Q: What surface of the target, a bacterial carrier domain-containing protein, does this antibody Fv cover?

Target: MTRDQVIERLTDVLIDTFDDDDLVYRDDLTARDVAGWDSLSNIRFMVAVEQAFGTRLTIAQWQSMARVGDLVDLLTPAA

Starting heavy and light chains: VH: QITLKESGPTLVKPTQTLTLTCTFSGFSLDDTYLAISWIRQPPGKALEWLALISPIFGPENNPSLKSRLTVTKDTSKNQVVLTMTNMDPVDTATYYCARLGEEFTFGYWGQGTLVTVSS VL: DIQMTQSPSSLSTSVGDRVTITCRASQGVRKFVAWYQQKPGKAPKLLIYEIKRRQSGVASRFSGSGSGTDFTFTISSLQPEDVATYFCQQLKSVPLTFGQGTKLEIK

Backbone model:
Amino acid sequence: MTRDQVIERLTDVLIDTFDDDDLVYRDDLTARDVAGWDSLSNIRFMVAVEQAFGTRLTIAQWQSMARVGDLVDLLTPAA
Amino acid sequence: QITLKESGPTLVKPTQTLTLTCTFSGFSLDDTYLAISWIRQPPGKALEWLALISPIFGPENNPSLKSRLTVTKDTSKNQVVLTMTNMDPVDTATYYCARLGEEFTFGYWGQGTLVTVSS
Amino acid sequence: DIQMTQSPSSLSTSVGDRVTITCRASQGVRKFVAWYQQKPGKAPKLLIYEIKRRQSGVASRFSGSGSGTDFTFTISSLQPEDVATYFCQQLKSVPLTFGQGTKLEIK
Repeated sequence: MTRDQVIERLTDVLIDTFDDDDLVYRDDLTARDVAGWDSLSNIRFMVAVEQAFGTRLTIAQWQSMARVGDLVDLLTPAA
Repeated sequence: QITLKESGPTLVKPTQTLTLTCTFSGFSLDDTYLAISWIRQPPGKALEWLALISPIFGPENNPSLKSRLTVTKDTSKNQVVLTMTNMDPVDTATYYCARLGEEFTFGYWGQGTLVTVSS
Repeated sequence: DIQMTQSPSSLSTSVGDRVTITCRASQGVRKFVAWYQQKPGKAPKLLIYEIKRRQSGVASRFSGSGSGTDFTFTISSLQPEDVATYFCQQLKSVPLTFGQGTKLEIK
């Protein structure tokens, strides 16, 4: 998957998880920018991401991210 | 077997700080979708959610209690600690800890501990 | 905040009767609704989650239904051991909120 393909799929997960059809992706997007992103919906988001990408991230990897762009970079395969 | 147990004082004077510990066994707080919540129930009244803490996301406190609540975890001891400042007689309740699992609901609860706030 | 309004507040009926308890959310909660049973001096016990899914070990006489803002909990044939208080809960968003409860008794 390219970085743009990762962004497209992750944006679908964000829209679905947070019920925000108007969400526009930015690398600097954080939980503060998304209505309804609380600790419970964050748990649901993490599960949905792992399911959408067929992967498991460690707690350390989840904790290392400051913004959604960091998650995109982590999910983008190295060339 | 999954268990949770609340421990701490059962009697607190007004203005004092309450500290309760949830000790759990049969699981570790190391899966991304697990969380521990504090929930209280005043005698004869509805349950009130206090806070949620997970391995990843920091504690989320009920905004109606604002900065009175602090929740911390010690994963090596299988413990979650609730601290509640400036206790008042209206805070008299049974305090529960409960586990949020992959069903995204509270399938496992401690037995609860009654905390009485009086002079 | 999402308020959960539960009715009736109490109910007295006979063994073998169908029991229906309703819960109304002040806004949409999608599938994130649970129902609990609580007996005096005990912690709540989860019965139903995701509106209609029974927790493991819960008798088949307990069921849930509904959508949007209107949810129903049903006991198809009341048994003596079902005397308890029943609560709904929304888990759509924090603060998580519970219904006020329905105290169920046998005549």

A: It covers a mostly helical patch where hydrophobic Leu40, Ile43, Met46, Val47, Ile59 and Trp62 lie alongside polar Asp19, Asp38, Ser39, Arg44 and Gln63. All structures and binding effects here are computed predictions, with no laboratory measurement behind them. Numbering runs sequentially along each chain, without an antibody scheme.

Q: What does light F32Y, in CDR-L1, do?

A: The predicted effect is neutral. Either ring rests against target Arg44, and the hydroxyl adds no contact. The parent sequence, meaning the best design so far, stays as it is.

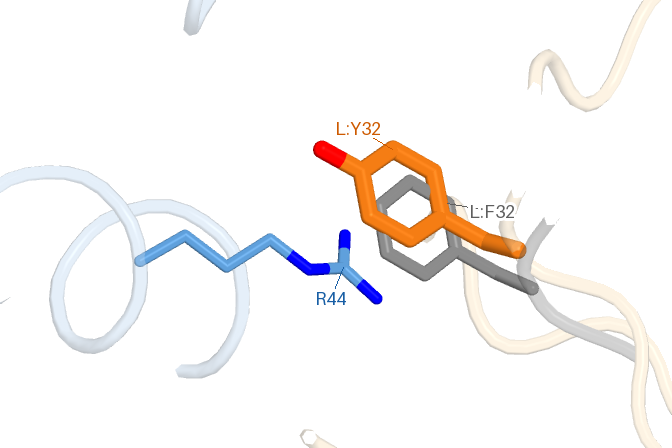
Light F32Y beside target Arg44, with the old side chain gray, the new one orange and the target blue. These views use one predicted model apiece and draw its polar contacts as dashes; the description keeps to bonds found in a majority of the models.

Q: What about heavy T32I and S54D with light L91I?

A: This step is favored by the calculation, and all three changes enter the parent sequence. In CDR-H1, Ile32 keeps threonine's contact with target Trp62 and adds Met46. Heavy Asp54 only grazes the target, as serine does, while light Ile91 retains the backbone hydrogen bond to target Arg44. Heavy Phe57 also gains target Ala31 and Trp37. Better hydrophobic coverage may explain the result, but no change is isolated.

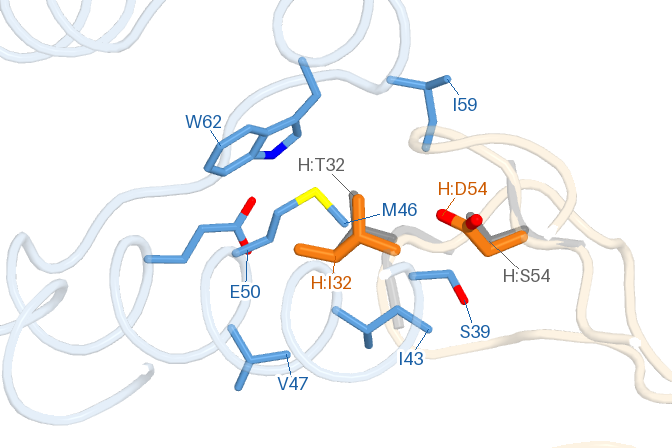
Heavy T32I and S54D with target Ser39, Ile43, Met46 and Trp62.

Q: And light S93F, in CDR-L3?

A: The calculation shows no preference, so serine stays. Serine skims target Asp38 and Leu40, and phenylalanine skims only Leu40. Salt bridges appear elsewhere, but light Lys92 also nears the like-charged target Arg44.

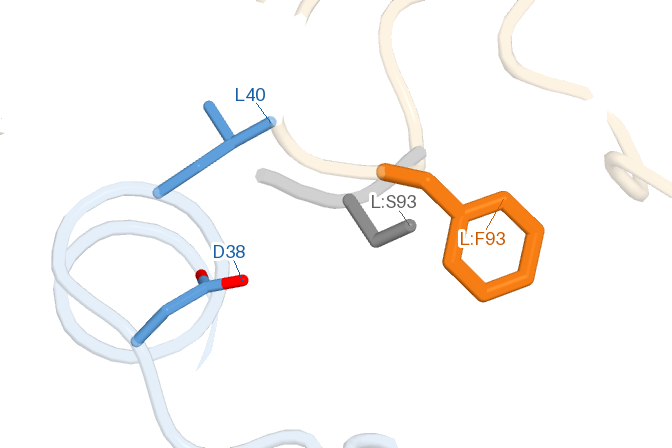
Light S93F with target Asp38 and Leu40.

Q: How does light S93T compare with the parent sequence?

A: Its predicted effect is also neutral, and it is not kept. Threonine turns a marginal contact with target Asp38 into a hydrogen bond, which may merely replace one with water.

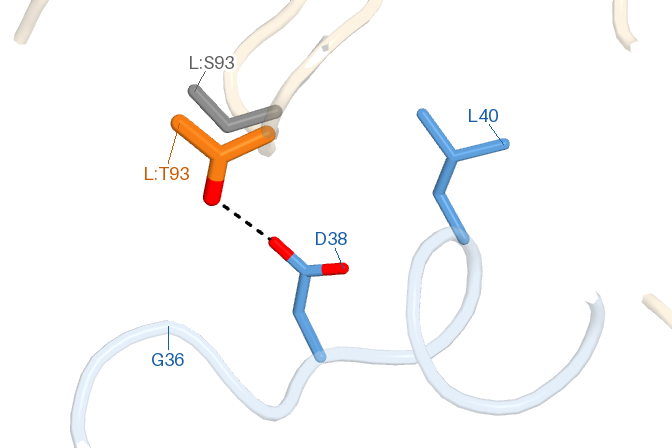
Light S93T near target Gly36, Asp38 and Leu40.

Q: What happens with heavy Y33R, in CDR-H1?

A: The predicted effect is positive, and arginine joins the parent sequence. Tyrosine lies against target Val47, whereas arginine forms a salt bridge with target Glu50. That pairing apparently outweighs both the lost contact and the nearby positive charge of target Arg56.

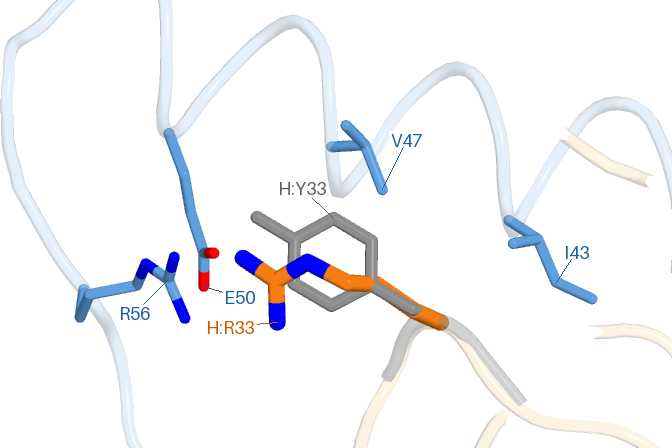
Heavy Y33R with target Val47, Glu50 and Arg56.

Q: And heavy A35L, P55V and I56F together?

A: They are strongly disfavored by the calculation and dropped. Leu35 meets target Ile43 more fully than alanine. In CDR-H2, Phe56 keeps isoleucine's contacts with target Met46, Ile59 and Trp62 and adds Gln63, but Val55 lacks proline's backbone hydrogen bond to Gln63. Heavy Glu60 also loses its bond to target Ser39. The added bulk may displace the loop.

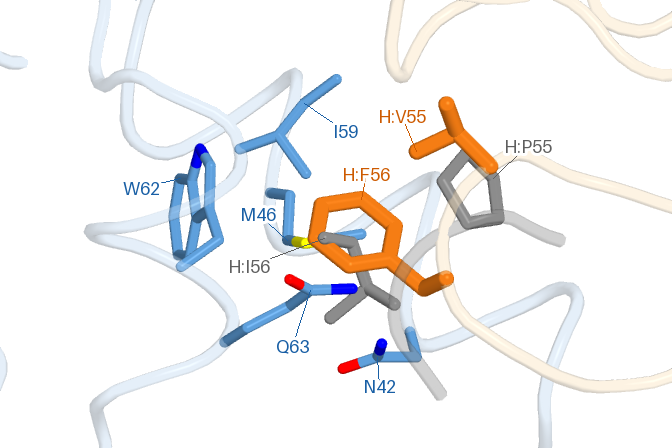
Heavy I56F and P55V with target Met46, Ile59, Trp62 and Gln63.

Q: What about heavy I32H and E60Y with light I91W?

A: The predicted effect is strongly negative, so the parent sequence stands. Heavy His32 gives up target Val47 but reaches Arg56 and hydrogen-bonds to Glu50. Light Trp91 keeps the backbone bond to target Arg44. Heavy Tyr60 still touches target Ser39 but loses glutamate's hydrogen bond to its backbone, a plausible cost that cannot be separated from the other changes.

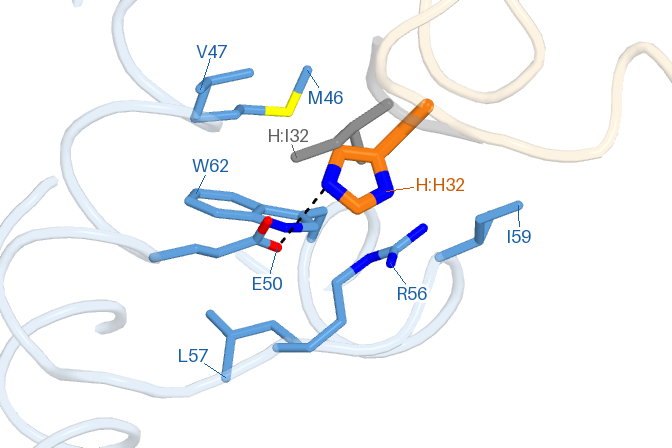
Heavy I32H among target Met46, Val47, Glu50, Arg56 and Trp62.

Q: How do heavy I56F, F57G and G58H fare?

A: This step is disfavored by the calculation and not kept. Glycine gives up the Phe57 ring's contacts with target Ala31, Trp37, Asp38, Ser39 and Asn42, while position 58 remains peripheral. Phe56 again reaches target Gln63, and the backbone bond from heavy Pro55 to that residue disappears. Any of these shifts could contribute.

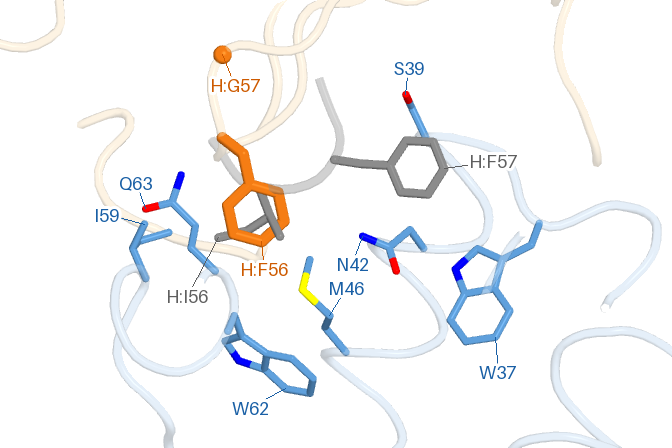
Heavy I56F and F57G with target Trp37, Asn42, Trp62 and Gln63.

Q: And heavy D31I, F57K and E60Y?

A: The predicted effect is strongly negative, and none is retained. Position 31 hardly reaches target Ile59 either way, and Lys57 loses the ring's broad contact. Tyr60 lies against target Asp38 and Ser39 without the backbone hydrogen bond. Its presence in another strongly disfavored step makes it a suspect.

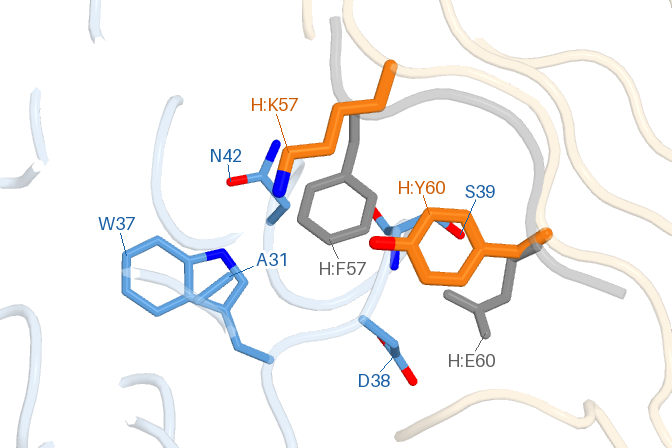
Heavy F57K and E60Y with target Ala31, Asp38, Ser39 and Asn42.

Q: What does light F32Y do in the current parent sequence?

A: The calculation is again indifferent, so phenylalanine stays. Both rings lean on target Arg44, suggesting that the aromatic face supplies the contact.

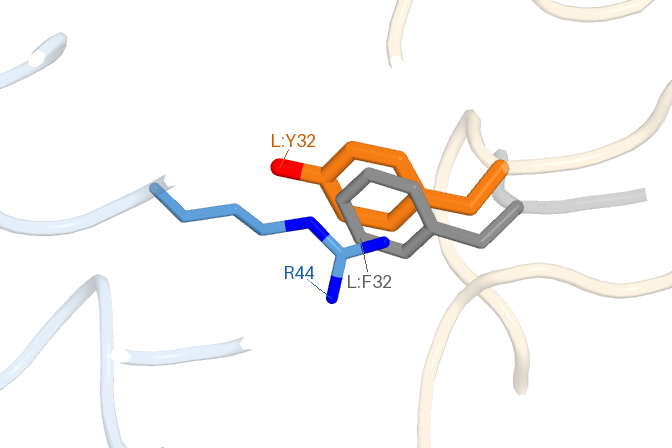
Light F32Y next to target Arg44.

Q: What if light F32Y comes with heavy D54T and E60D?

A: The predicted effect is neutral, leaving the parent sequence unchanged. Light Tyr32 and heavy Thr54 preserve contacts with target Arg44 and Ile43, respectively. Heavy Asp60 keeps the hydrogen bond to the backbone of target Ser39, so a shorter carboxylate seems sufficient. Heavy Pro55 loses its bond to target Gln63 here too, so that loss alone is unlikely to explain the earlier setbacks.

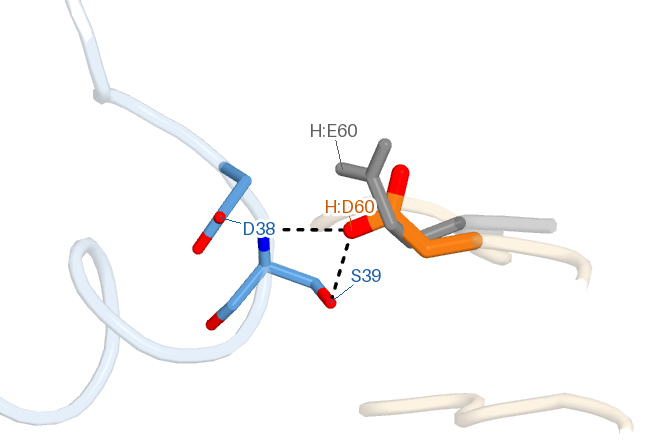
Heavy E60D with target Asp38 and Ser39.

Q: What about heavy I56F and F104L with light L96I?

A: The combination is strongly disfavored by the calculation and discarded. In CDR-H3, Leu104 keeps target Arg44 but loses Ile43 and Val47. Light position 96 still only brushes target Leu40. Heavy Phe56 again adds target Gln63. Every step containing it is disfavored, which hints that the ring is too large, though it never appears alone.

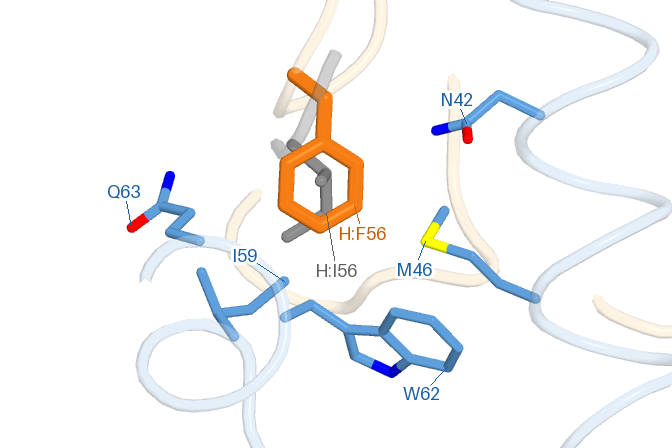
Heavy I56F with target Met46, Ile59, Trp62 and Gln63.

Q: And light V94K, in CDR-L3?

A: The predicted effect is strongly negative, so valine stays. Lysine keeps the contact with target Asp38 and even adds a salt bridge. However, heavy Leu52 loses target Leu40, and light Lys92 loses its bridge to target Asp19. A long, charged side chain may fit poorly enough here to disturb other contacts.

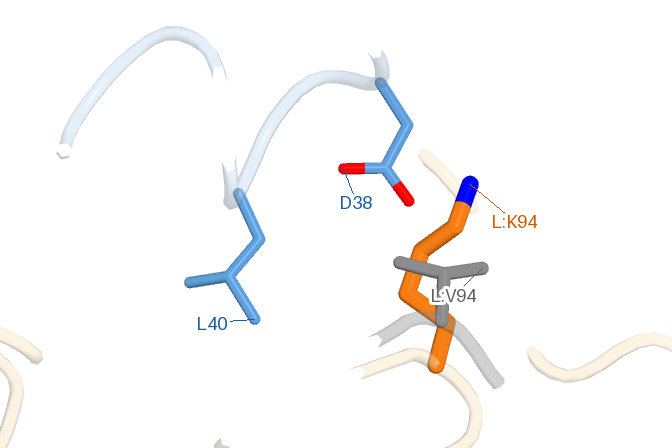
Light V94K with target Asp38 and Leu40.

Q: How do heavy F57S and F104L with light I91V fare?

A: They are neither favored nor disfavored, and are not adopted. Heavy Ser57 loses nearly all the ring's contacts, heavy Leu104 retains only target Arg44, and light Val91 keeps its backbone bond. Light Val94 gains a backbone bond to target Asp38, but the contacts do not really explain this tolerance. It cautions against blaming earlier results simply on losing either ring.

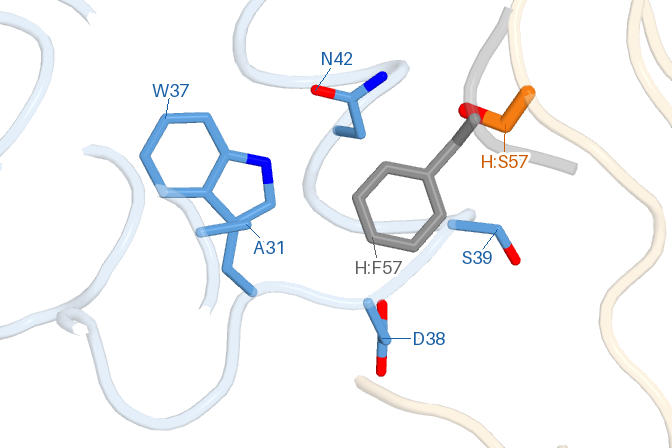
Heavy F57S with target Trp37, Asp38, Ser39 and Asn42.

Q: What does light K92L do?

A: The predicted effect is neutral, and lysine remains. Leucine keeps the backbone bond to target Arg44, while both this position and light Arg30 lose salt bridges to target Asp19. Those bridges seem to contribute little overall.

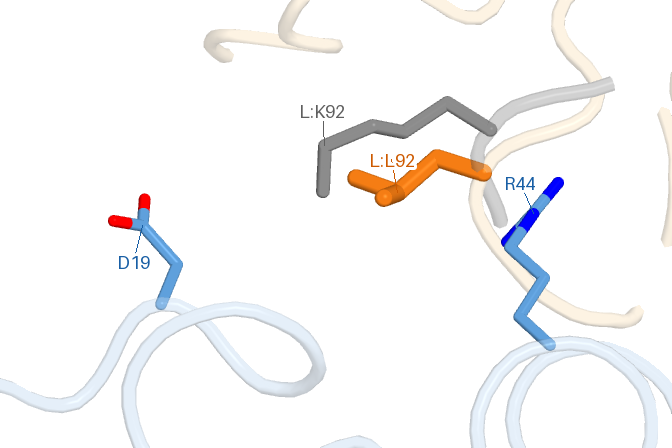
Light K92L with target Asp19 and Arg44.

Q: And light R53N, in CDR-L2?

A: The calculation finds no real difference, so arginine stays. Neither residue makes lasting contact with the target.

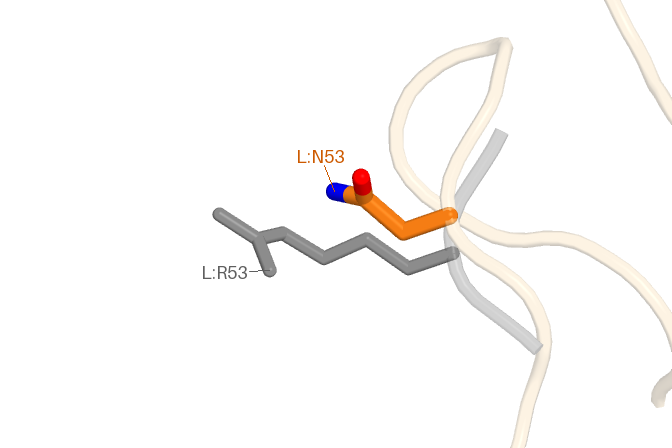
Light R53N, with no target residue close enough to show.

Q: What about light L96V, in CDR-L3?

A: It is favored by the calculation and enters the parent sequence. Both side chains only skim target Leu40, but heavy Phe104 and light Ile91 now settle against that residue as heavy Leu52 leaves it. Light Val94 gains a backbone bond to target Asp38, and heavy Glu60 no longer sits near that like charge. The benefit is probably indirect, with the smaller side chain letting its neighbors rearrange.

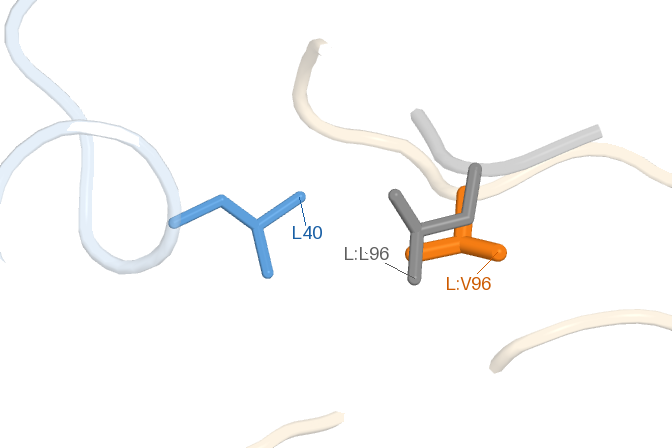
Light L96V beside target Leu40.

Q: Which design is best overall?

A: The one carrying heavy T32I, Y33R and S54D with light L91I and L96V. The calculation strongly favors it over the start, and its interface is confidently modelled.

Final sequences: VH: QITLKESGPTLVKPTQTLTLTCTFSGFSLDDIRLAISWIRQPPGKALEWLALIDPIFGPENNPSLKSRLTVTKDTSKNQVVLTMTNMDPVDTATYYCARLGEEFTFGYWGQGTLVTVSS VL: DIQMTQSPSSLSTSVGDRVTITCRASQGVRKFVAWYQQKPGKAPKLLIYEIKRRQSGVASRFSGSGSGTDFTFTISSLQPEDVATYFCQQIKSVPVTFGQGTKLEIK

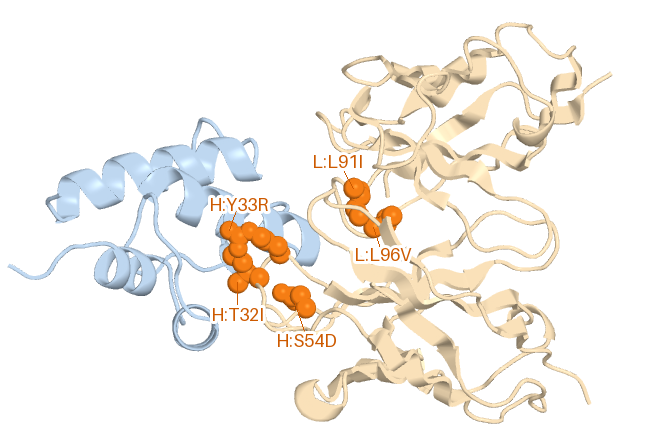
The final complex, with the target pale blue, the binder pale orange and changed side chains as orange spheres.

Q: What does this target want from a binder?

A: The predictions favor aliphatic side chains at heavy 32 and 56 against target Met46 and Trp62, and a carboxylate at heavy 60 for target Ser39, although this evidence comes from combined changes. Single changes support arginine at heavy 33, opposite target Glu50, and compact valines at light 94 and 96, near target Leu40. Target Arg44 is held by a ring at light 32 and backbone bonds from light 91 and 92. Heavy Phe57 and Phe104 cover much surface but appear replaceable in at least one combination.

The predictions argue against lysine at light 94 and, less certainly, bulky aromatics at heavy 56 and 60. An extra salt bridge or hydrogen bond does not by itself ensure better predicted binding.